User: A methionine at the very start of the target chain forms part of this binding site, alongside a helix and several charged loops. The target is a bacterial ParB/Sulfiredoxin domain-containing protein, and the binder is a 92-residue minibinder.

Target sequence: MSEADVLLGKVVLDIHRKRRRSHFVSVPLFSLKQIHPINRDNSVAATEKRIAVLKEHGQAIAQAGHLDRAGLNRYLPSVSAVKVVADGNGNYIAFEGNGRLVALQNVFTPVDNINVEVEEYLFSDSATILRRINRVRALHNLRPEEDMPR

Starting binder: GSAEAAKTIEQIAEYLEYLKNPKNFPSPEEHEEAALDFVAVLIGYAKRFVPNEIAPEFIGKVFALVDAYDENLVENLIKAFEDFIKKLKEQQ

The two are predicted to dock like this:
């Protein structure tokens, strides 16, 4: 395991322990950013299967203009919501559901205007949480101009 | 991939045996801190290397234990770690 993978686990645990509350919000698909890449063989394979499902149903999803929790569970079943932290600049960093996020952003484009229901975690000290998230992203080579790996 | 994952599982299992003995730690507080540090290591491993069927279940279980934070936290975490490692070995 890399130093970056260990720090990822530490930040995810810290996010969970320090949450004040969470709530569900609908956000633009392309306001979502990853915390870690999808580049391991089984994760890539799972993402490719998700892309195939989304392409099969893509017109229906685009016509609805949204994926609520039921829609996400129908097309991209998971035991967990896509979980995010707001970055204060209109974006949201996903610390859970990165494989689903990559698949969605591969199939759709910003002009599709799709919104996605995600679980947003809120903190008393968001700045500290974000510094640690950004440290993890930097160690995984996720820079602002590279925030949207395709 | 697979070779790296298998080697890491062996290292994780070895550390778990160390963690299981409270006499390896100067105090109950340091034992608990070590167990919580190991949670973080295993979450990072689970998110990067472990199939979708196993990783979210393990992460959810350790989150519930951390939220409960009762007098048996370290014992219950160790049981969760043992179960997790057993499932990972069964996949190899």
């Amino acid at each position: 395991m890399s130093e970056a993978d260990v720090l990822l686990g530490k930040v995810v645990l810290d996010i969970h322990r320090k949450r004040r509350r969470s709530h569900f919000v609908s956000v633009p698909l392309f306001s979502l950013k990853q915390i870690h890449p999808i580049n391991r063989d089984n994760s890539v394979a799972a993402t490719e299967k998700r892309i195939a499902v989304l392409k099969e149903h893509g017109q229906a999803i685009a016509q609805a203009g949204h994926l609520d929790r039921a829609g996400l569970n129908r097309y991209l079943p998971s035991v967990s919501a896509v979980k995010v932290v707001a970055d204060g600049n209109g974006n949201y960093i996903a610390f859970e559901g990165n494989g689903r996020l990559v698949a969605l952003q591969n199939v759709f484009t910003p002009v599709d205007n799709i919104n996605v229901e995600v679980e947003e975690y809120l903190f008393s000290d968001s700045a500290t949480i974000l510094r640690r998230i950004n440290r993890v992203r930097a160690l995984h080579n996720l820079r602002p101009e590279e925030d949207m790996p395709r | 991939g697979s070779a790296e994952a298998a080697k890491t599982i062996e290292q994780i299992a070895e550390y778990l045996e160390y963690l299981k003995n409270p006499k390896n730690f100067p105090s109950p507080e340091e034992h608990e801190e070590a167990a919580l540090d190991f949670v973080a290591v295993l979450i990072g491993y689970a998110k990067r290397f472990v199939p979708n069927e196993i990783a979210p279940e393990f992460i959810g279980k350790v989150f519930a234990l951390v939220d409960a934070y009762d007098e048996n936290l370290v014992e219950n975490l160790i049981k969760a770690f043992e179960d997790f490692i057993k499932k990972l070995k069964e996949q190899q």

How do the two meet?

Expert: Every structure and outcome described here is a computed prediction, and none is a measurement. That methionine, target Met1, lies against binder Thr8, Val41 and Tyr45. The binder's second helix runs along the target from Asp5 to Leu13 and reaches the loop around Arg40, while its third helix meets target His16, Arg17, Arg19 and Val79. Each mutant is made from the running best and compared with it, beginning with this design.

User: What does D67W do?

Expert: Binder Asp67, in the third helix, rests against target His16, hydrogen-bonds to it and forms a salt bridge with target Arg19. The mutant comes out far behind in the prediction. No reliable bound arrangement emerges, so its contacts are unknown. A bulky, neutral tryptophan probably cannot replace a small carboxylate between these polar partners.

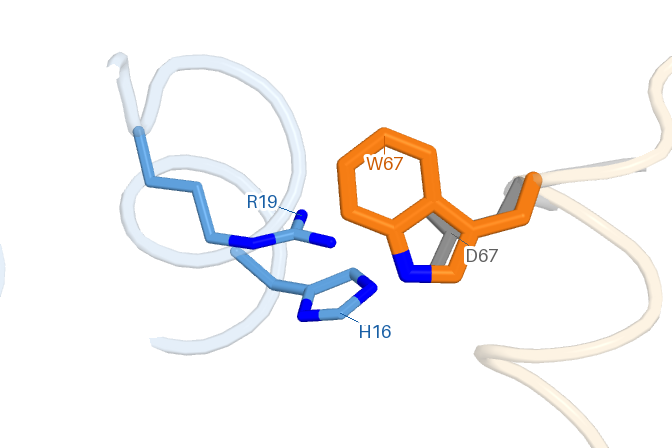
D67W overlaid on the earlier design's pose near target His16 and Arg19, with the old side chain gray, the new one orange and target residues blue. Each close-up shows one of several predicted models, with close polar atoms joined by dashes; the discussion ignores those that don't recur across predictions.

User: How about N52D?

Expert: Binder Asn52, also in the third helix, only grazes target Ala46 and Arg50. Aspartate is expected to help, and N52D joins the running best. Asp52 forms a salt bridge with target Arg50, as does neighboring binder Glu53, although binder Arg48 loses its hydrogen bond to the backbone of target Pro37. The likely benefit is a complementary charge with almost no change in size.

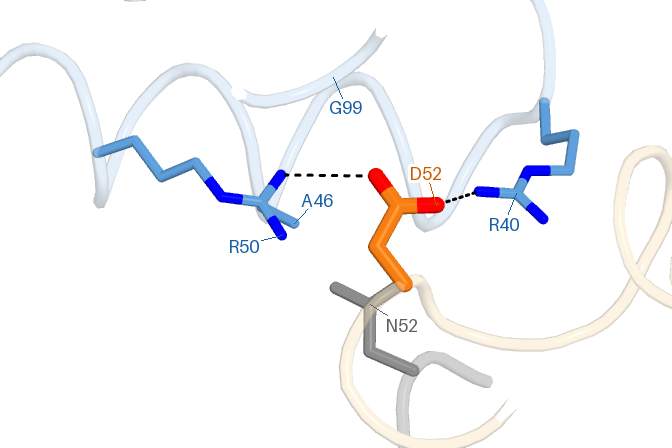
N52D with target Arg40, Ala46, Arg50 and Gly99.

User: And Y45E, in the second helix?

Expert: Binder Tyr45 lies against target Met1. This substitution is expected to hurt badly, and the binder can no longer be placed with confidence. An aromatic ring offers methionine a broad, largely nonpolar surface, which a charged glutamate presumably cannot supply.

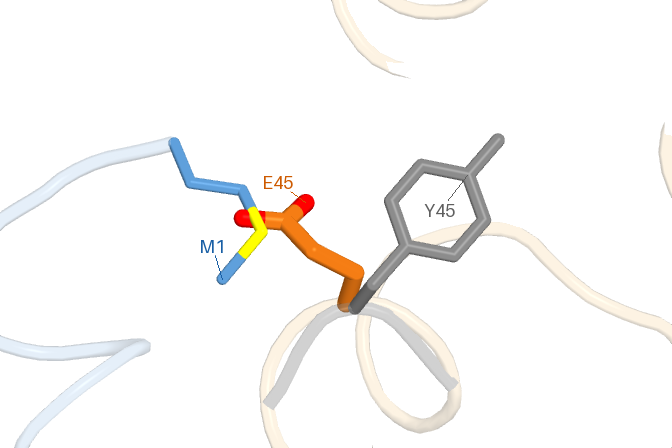
Y45E beside target Met1.

User: What happens with P56E?

Expert: In the running best, Pro56 of the binder's third helix touches target Glu96. Glutamate comes out far ahead in the prediction and is carried forward with N52D. It hydrogen-bonds to target Ser78 and forms a salt bridge with target Arg100. These gains seem to outweigh the like charge of Glu96 nearby and the loss of two contacts, binder Glu53 with target Arg50 and binder Phe63 with target Val12. Removing a proline may also steady the helix.

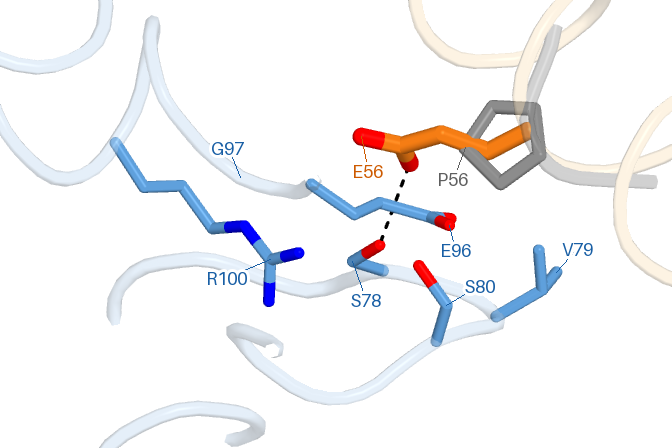
P56E among target Ser78, Val79, Ser80, Glu96 and Arg100.

User: How does R48H fare?

Expert: Binder Arg48, in the second helix, currently lies against target Asp5 and pairs with its charge. Histidine comes out behind in the prediction. It hydrogen-bonds to target Asp5 and His140 and touches target Leu8, His36 and Arg40, but the salt bridge is gone. The added contacts of a mostly neutral ring apparently do not repay that loss.

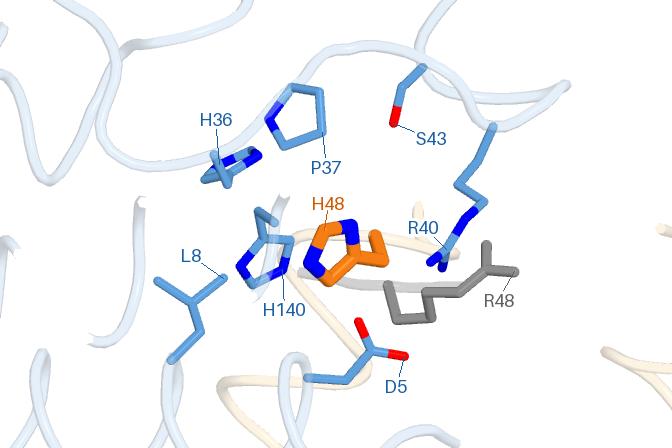
R48H with target Asp5, Leu8, His36, Arg40 and His140.

User: What about F49P, next door?

Expert: Binder Phe49 makes only glancing contact with target Met1, Arg40 and Asn42. The prediction puts this mutant far behind, with no dependable placement on the target. Proline lacks a backbone amide hydrogen and restricts the chain's shape, so it may distort this end of the second helix.

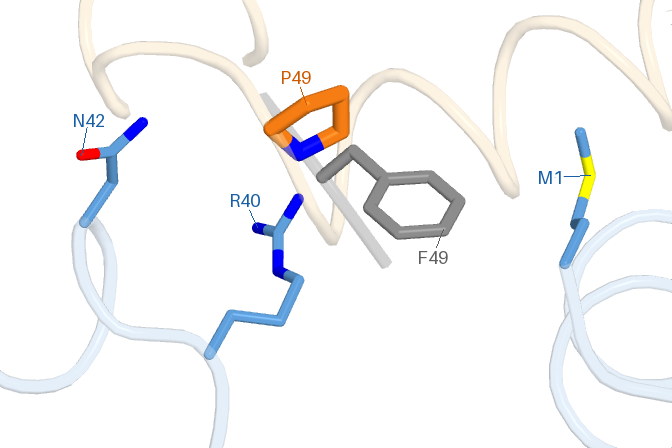
F49P near target Met1, Arg40 and Asn42.

User: And F49H at the same position?

Expert: The residue replaced is again Phe49, loosely beside target Met1, Arg40 and Asn42. Histidine is expected to help, so the running best now holds N52D, P56E and F49H. His49 hydrogen-bonds to target Asp5 and Arg40. Binder Lys47 also regains a salt bridge with target Glu96, and binder Arg48 reaches target Leu8 and His36, while binder Phe63 leaves target Leu13. A ring that both donates and accepts hydrogen bonds plausibly suits these charged neighbors better than a nonpolar one.

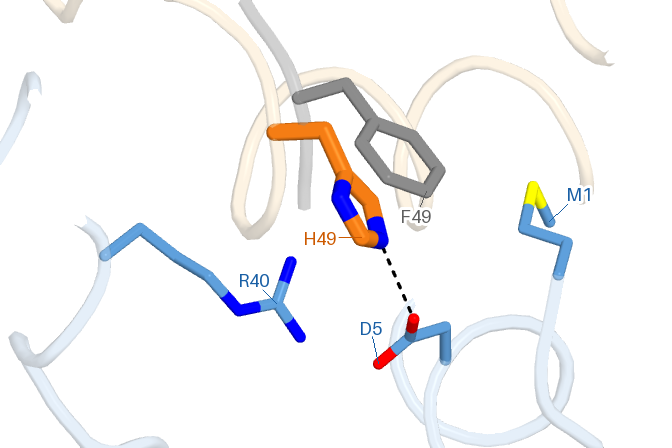
F49H near target Met1, Asp5 and Arg40.

User: What does F63L do?

Expert: Binder Phe63, in the third helix, rests on target His16. Leucine is expected to hurt a great deal. It still touches His16 and adds a backbone hydrogen bond to it, but binder Ile43 loses target Leu13, binder Arg48 loses target His140, and binder Glu56 loses its bridge to target Arg100. The flat phenyl ring may seat the binder in a way that supports those other contacts.

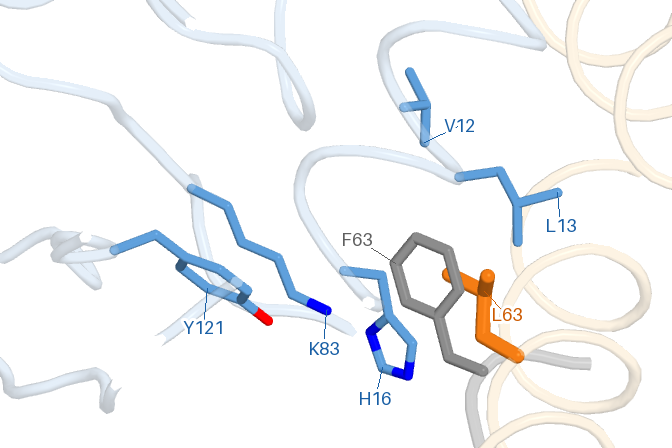
F63L with target Val12, Leu13, His16, Lys83 and Tyr121.

User: How does F63I compare?

Expert: It replaces the same ring against target His16, and comes out far behind the running best in the prediction. Ile63 keeps that contact, but binder Asp67 loses its hold on His16, and the bridge from binder Glu56 to target Arg100 disappears. Hydrophobicity alone seems insufficient here, and shape probably matters.

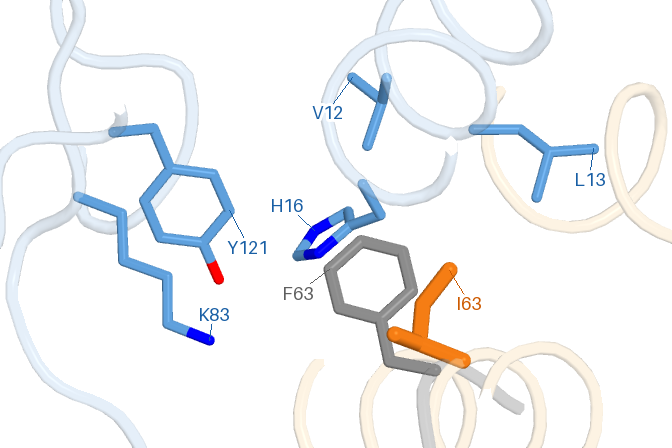
F63I with target Val12, Leu13, His16, Lys83 and Tyr121.

User: What about reversing a charge with E56K?

Expert: Binder Glu56 bonds to target Ser78 and Arg100 while sitting near the negative target Glu96. Lysine lands far behind in the prediction. It pairs with Glu96, hydrogen-bonds to target Ser78 and Ser80 and touches target Val79, yet puts a positive charge beside Arg100. This suggests that complementing Arg100 matters more than complementing Glu96.

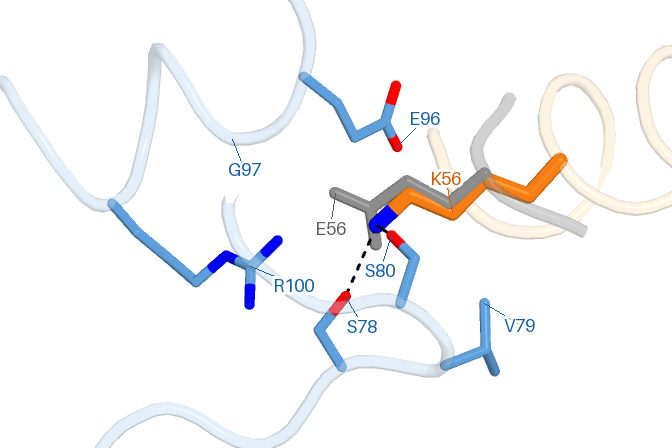
E56K among target Ser78, Val79, Ser80, Glu96 and Arg100.

User: What is predicted for I43L?

Expert: Binder Ile43, in the second helix, nestles against target Gly9, Val12 and Leu13. The substitution is expected to hurt. Leucine keeps only Leu13, and the links from binder His49 to target Arg40 and binder Glu56 to target Arg100 are lost. Isoleucine branches closer to the backbone, which probably fits the shallow surface at Gly9 better.

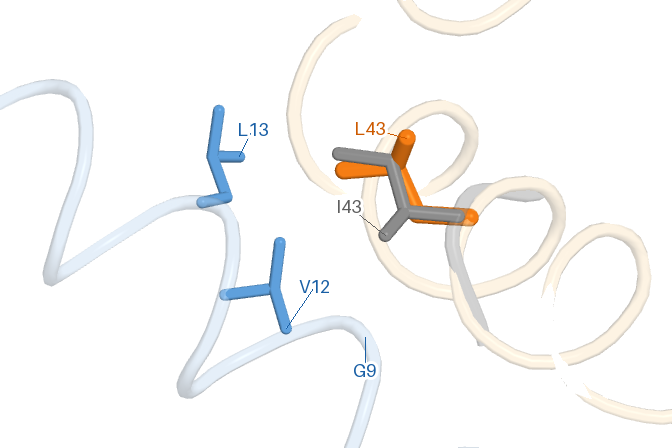
I43L against target Gly9, Val12 and Leu13.

User: And F63Y?

Expert: This adds a hydroxyl to binder Phe63, the ring lying on target His16. Tyrosine comes out behind in the prediction, though by less than leucine or isoleucine. It keeps the His16 contact, while binder Glu56 again loses target Arg100. An aromatic ring seems to preserve part of the fit, and the hydroxyl gains no evident partner.

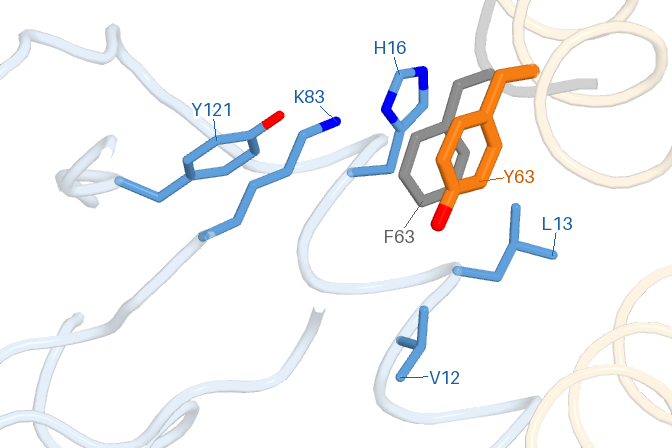
F63Y with target Val12, Leu13, His16, Lys83 and Tyr121.

User: How does D52Y turn out?

Expert: Binder Asp52 forms the salt bridge with target Arg50. With tyrosine there, the design falls far behind in the prediction. Tyr52 hydrogen-bonds to target Ser78 instead, and binder Glu56 parts from target Arg100. Losing both charge pairs likely costs more than the new bond and some added packing nearby return.

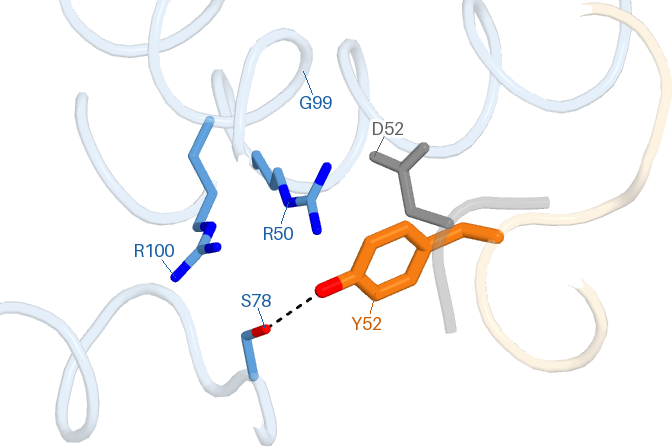
D52Y with target Arg50, Ser78, Gly99 and Arg100.

User: What about K47F?

Expert: Binder Lys47, in the second helix, runs along target Leu8, Val12 and His36, hydrogen-bonds to the backbone of target Phe95 and pairs with target Glu96. Phenylalanine is expected to hurt. It touches all the same residues but makes neither polar interaction. Lysine probably suits this spot because it combines a nonpolar stem with a charged tip.

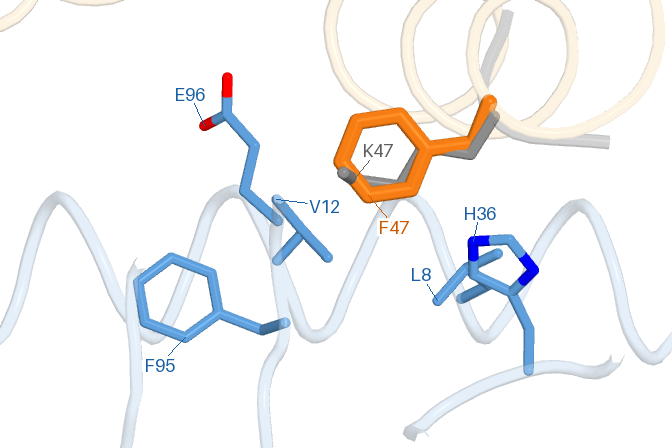
K47F among target Leu8, Val12, His36, Phe95 and Glu96.

User: What does E56Y do?

Expert: It replaces the binder glutamate that engages target Ser78 and Arg100. This mutant comes out far behind in the prediction. Tyr56 lies against target Val79 and Glu96 with neither of those bonds, while binder Lys47 loses its bridge to Glu96 and binder His49 its bond to target Arg40. As with lysine, the result points to negative charge as the useful feature here.

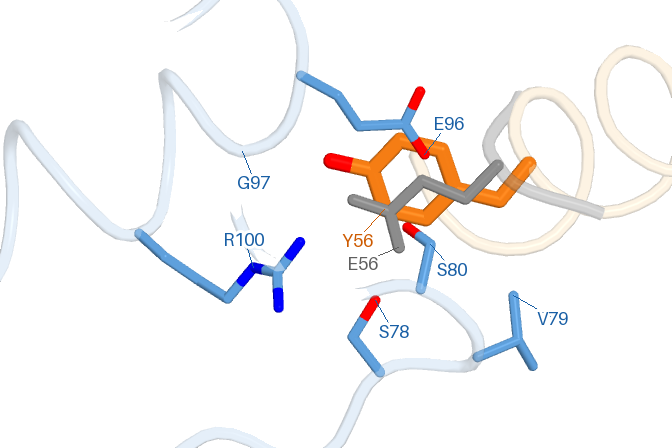
E56Y among target Ser78, Val79, Ser80, Glu96 and Arg100.

User: And G44A?

Expert: Binder Gly44, in the second helix, just brushes target Asp5 and Gly9. Alanine is expected to hurt. Its methyl group meets Asp5, and binder Arg48 loses contact with target Leu8, His36 and His140. Although alanine generally favors helices, the two chains may approach so closely here that even a methyl shifts the fit.

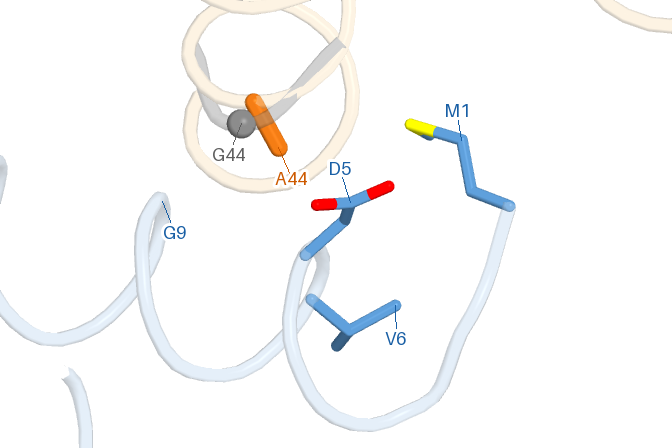
G44A facing target Met1, Asp5, Val6 and Gly9.

User: What happens with G1M?

Expert: Binder Gly1 sits in a loop at the start of the chain and has no consistent contact with the target. The mutant comes out behind in the prediction. The new methionine finds no lasting partner either, so the contacts do not explain this result.

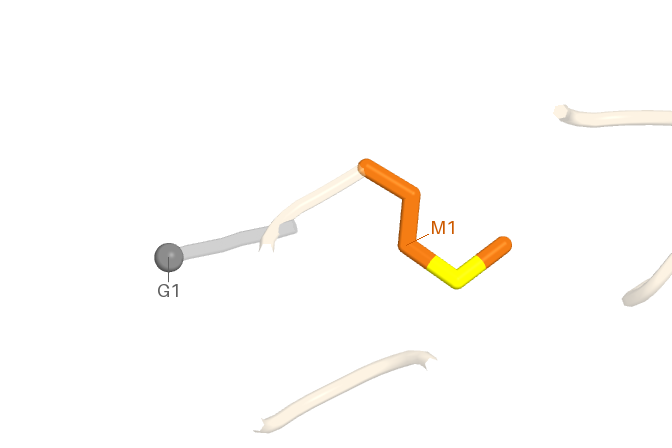
G1M with the old binder overlaid on the new pose and no target residue close enough to draw.

User: How about L36Q?

Expert: Binder Leu36, in the second helix, is only marginally in touch with target Leu13 and Arg17. Glutamine is expected to hurt. It gains a hydrogen bond to Arg17, but binder His49 loses its bond to target Arg40. The new bond may bring little because it competes with water.

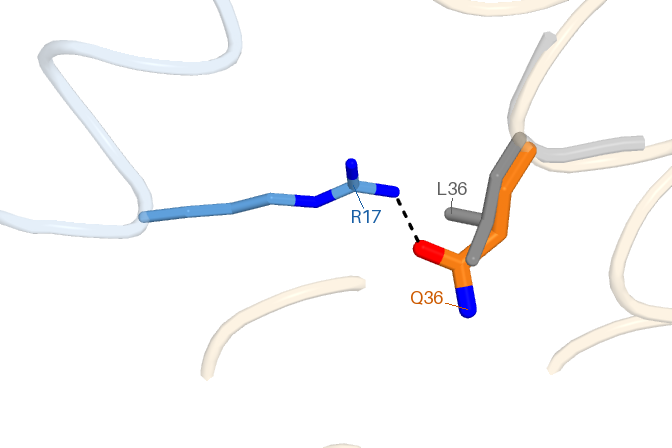
L36Q beside target Arg17.

User: Which design is best overall?

Expert: The one carrying F49H, N52D and P56E. It comes out far ahead of the start in the prediction, and its interface is modelled with confidence.

Its sequence is: GSAEAAKTIEQIAEYLEYLKNPKNFPSPEEHEEAALDFVAVLIGYAKRHVPDEIAEEFIGKVFALVDAYDENLVENLIKAFEDFIKKLKEQQ

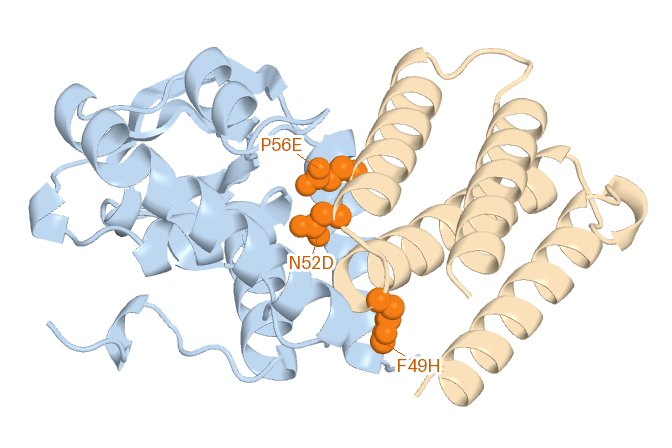
The whole final complex, with the target pale blue, the binder pale orange and the side chains that differ from the start as orange spheres.

User: What does this target want from a binder?

Expert: The predictions favor a closely fitted nonpolar center surrounded by matched charges. In the binder's second helix, that means Ile43 against target Gly9, Val12 and Leu13, a tiny Gly44, and Tyr45 on target Met1. They also favor long, positive side chains at binder positions 47 and 48, for target Glu96 and Asp5 respectively, and a hydrogen-bonding histidine at 49 between target Asp5 and Arg40.

In the third helix, they favor acidic residues at binder positions 52, 56 and 67, facing target Arg50, Arg100 and Arg19, with a plain phenyl ring at 63 on target His16.

They disfavor trading those charge pairs for aromatic bulk, reversing the charge at 56, placing glutamate at 45 or proline at 49, and even modest changes of shape at 43, 44 and 63.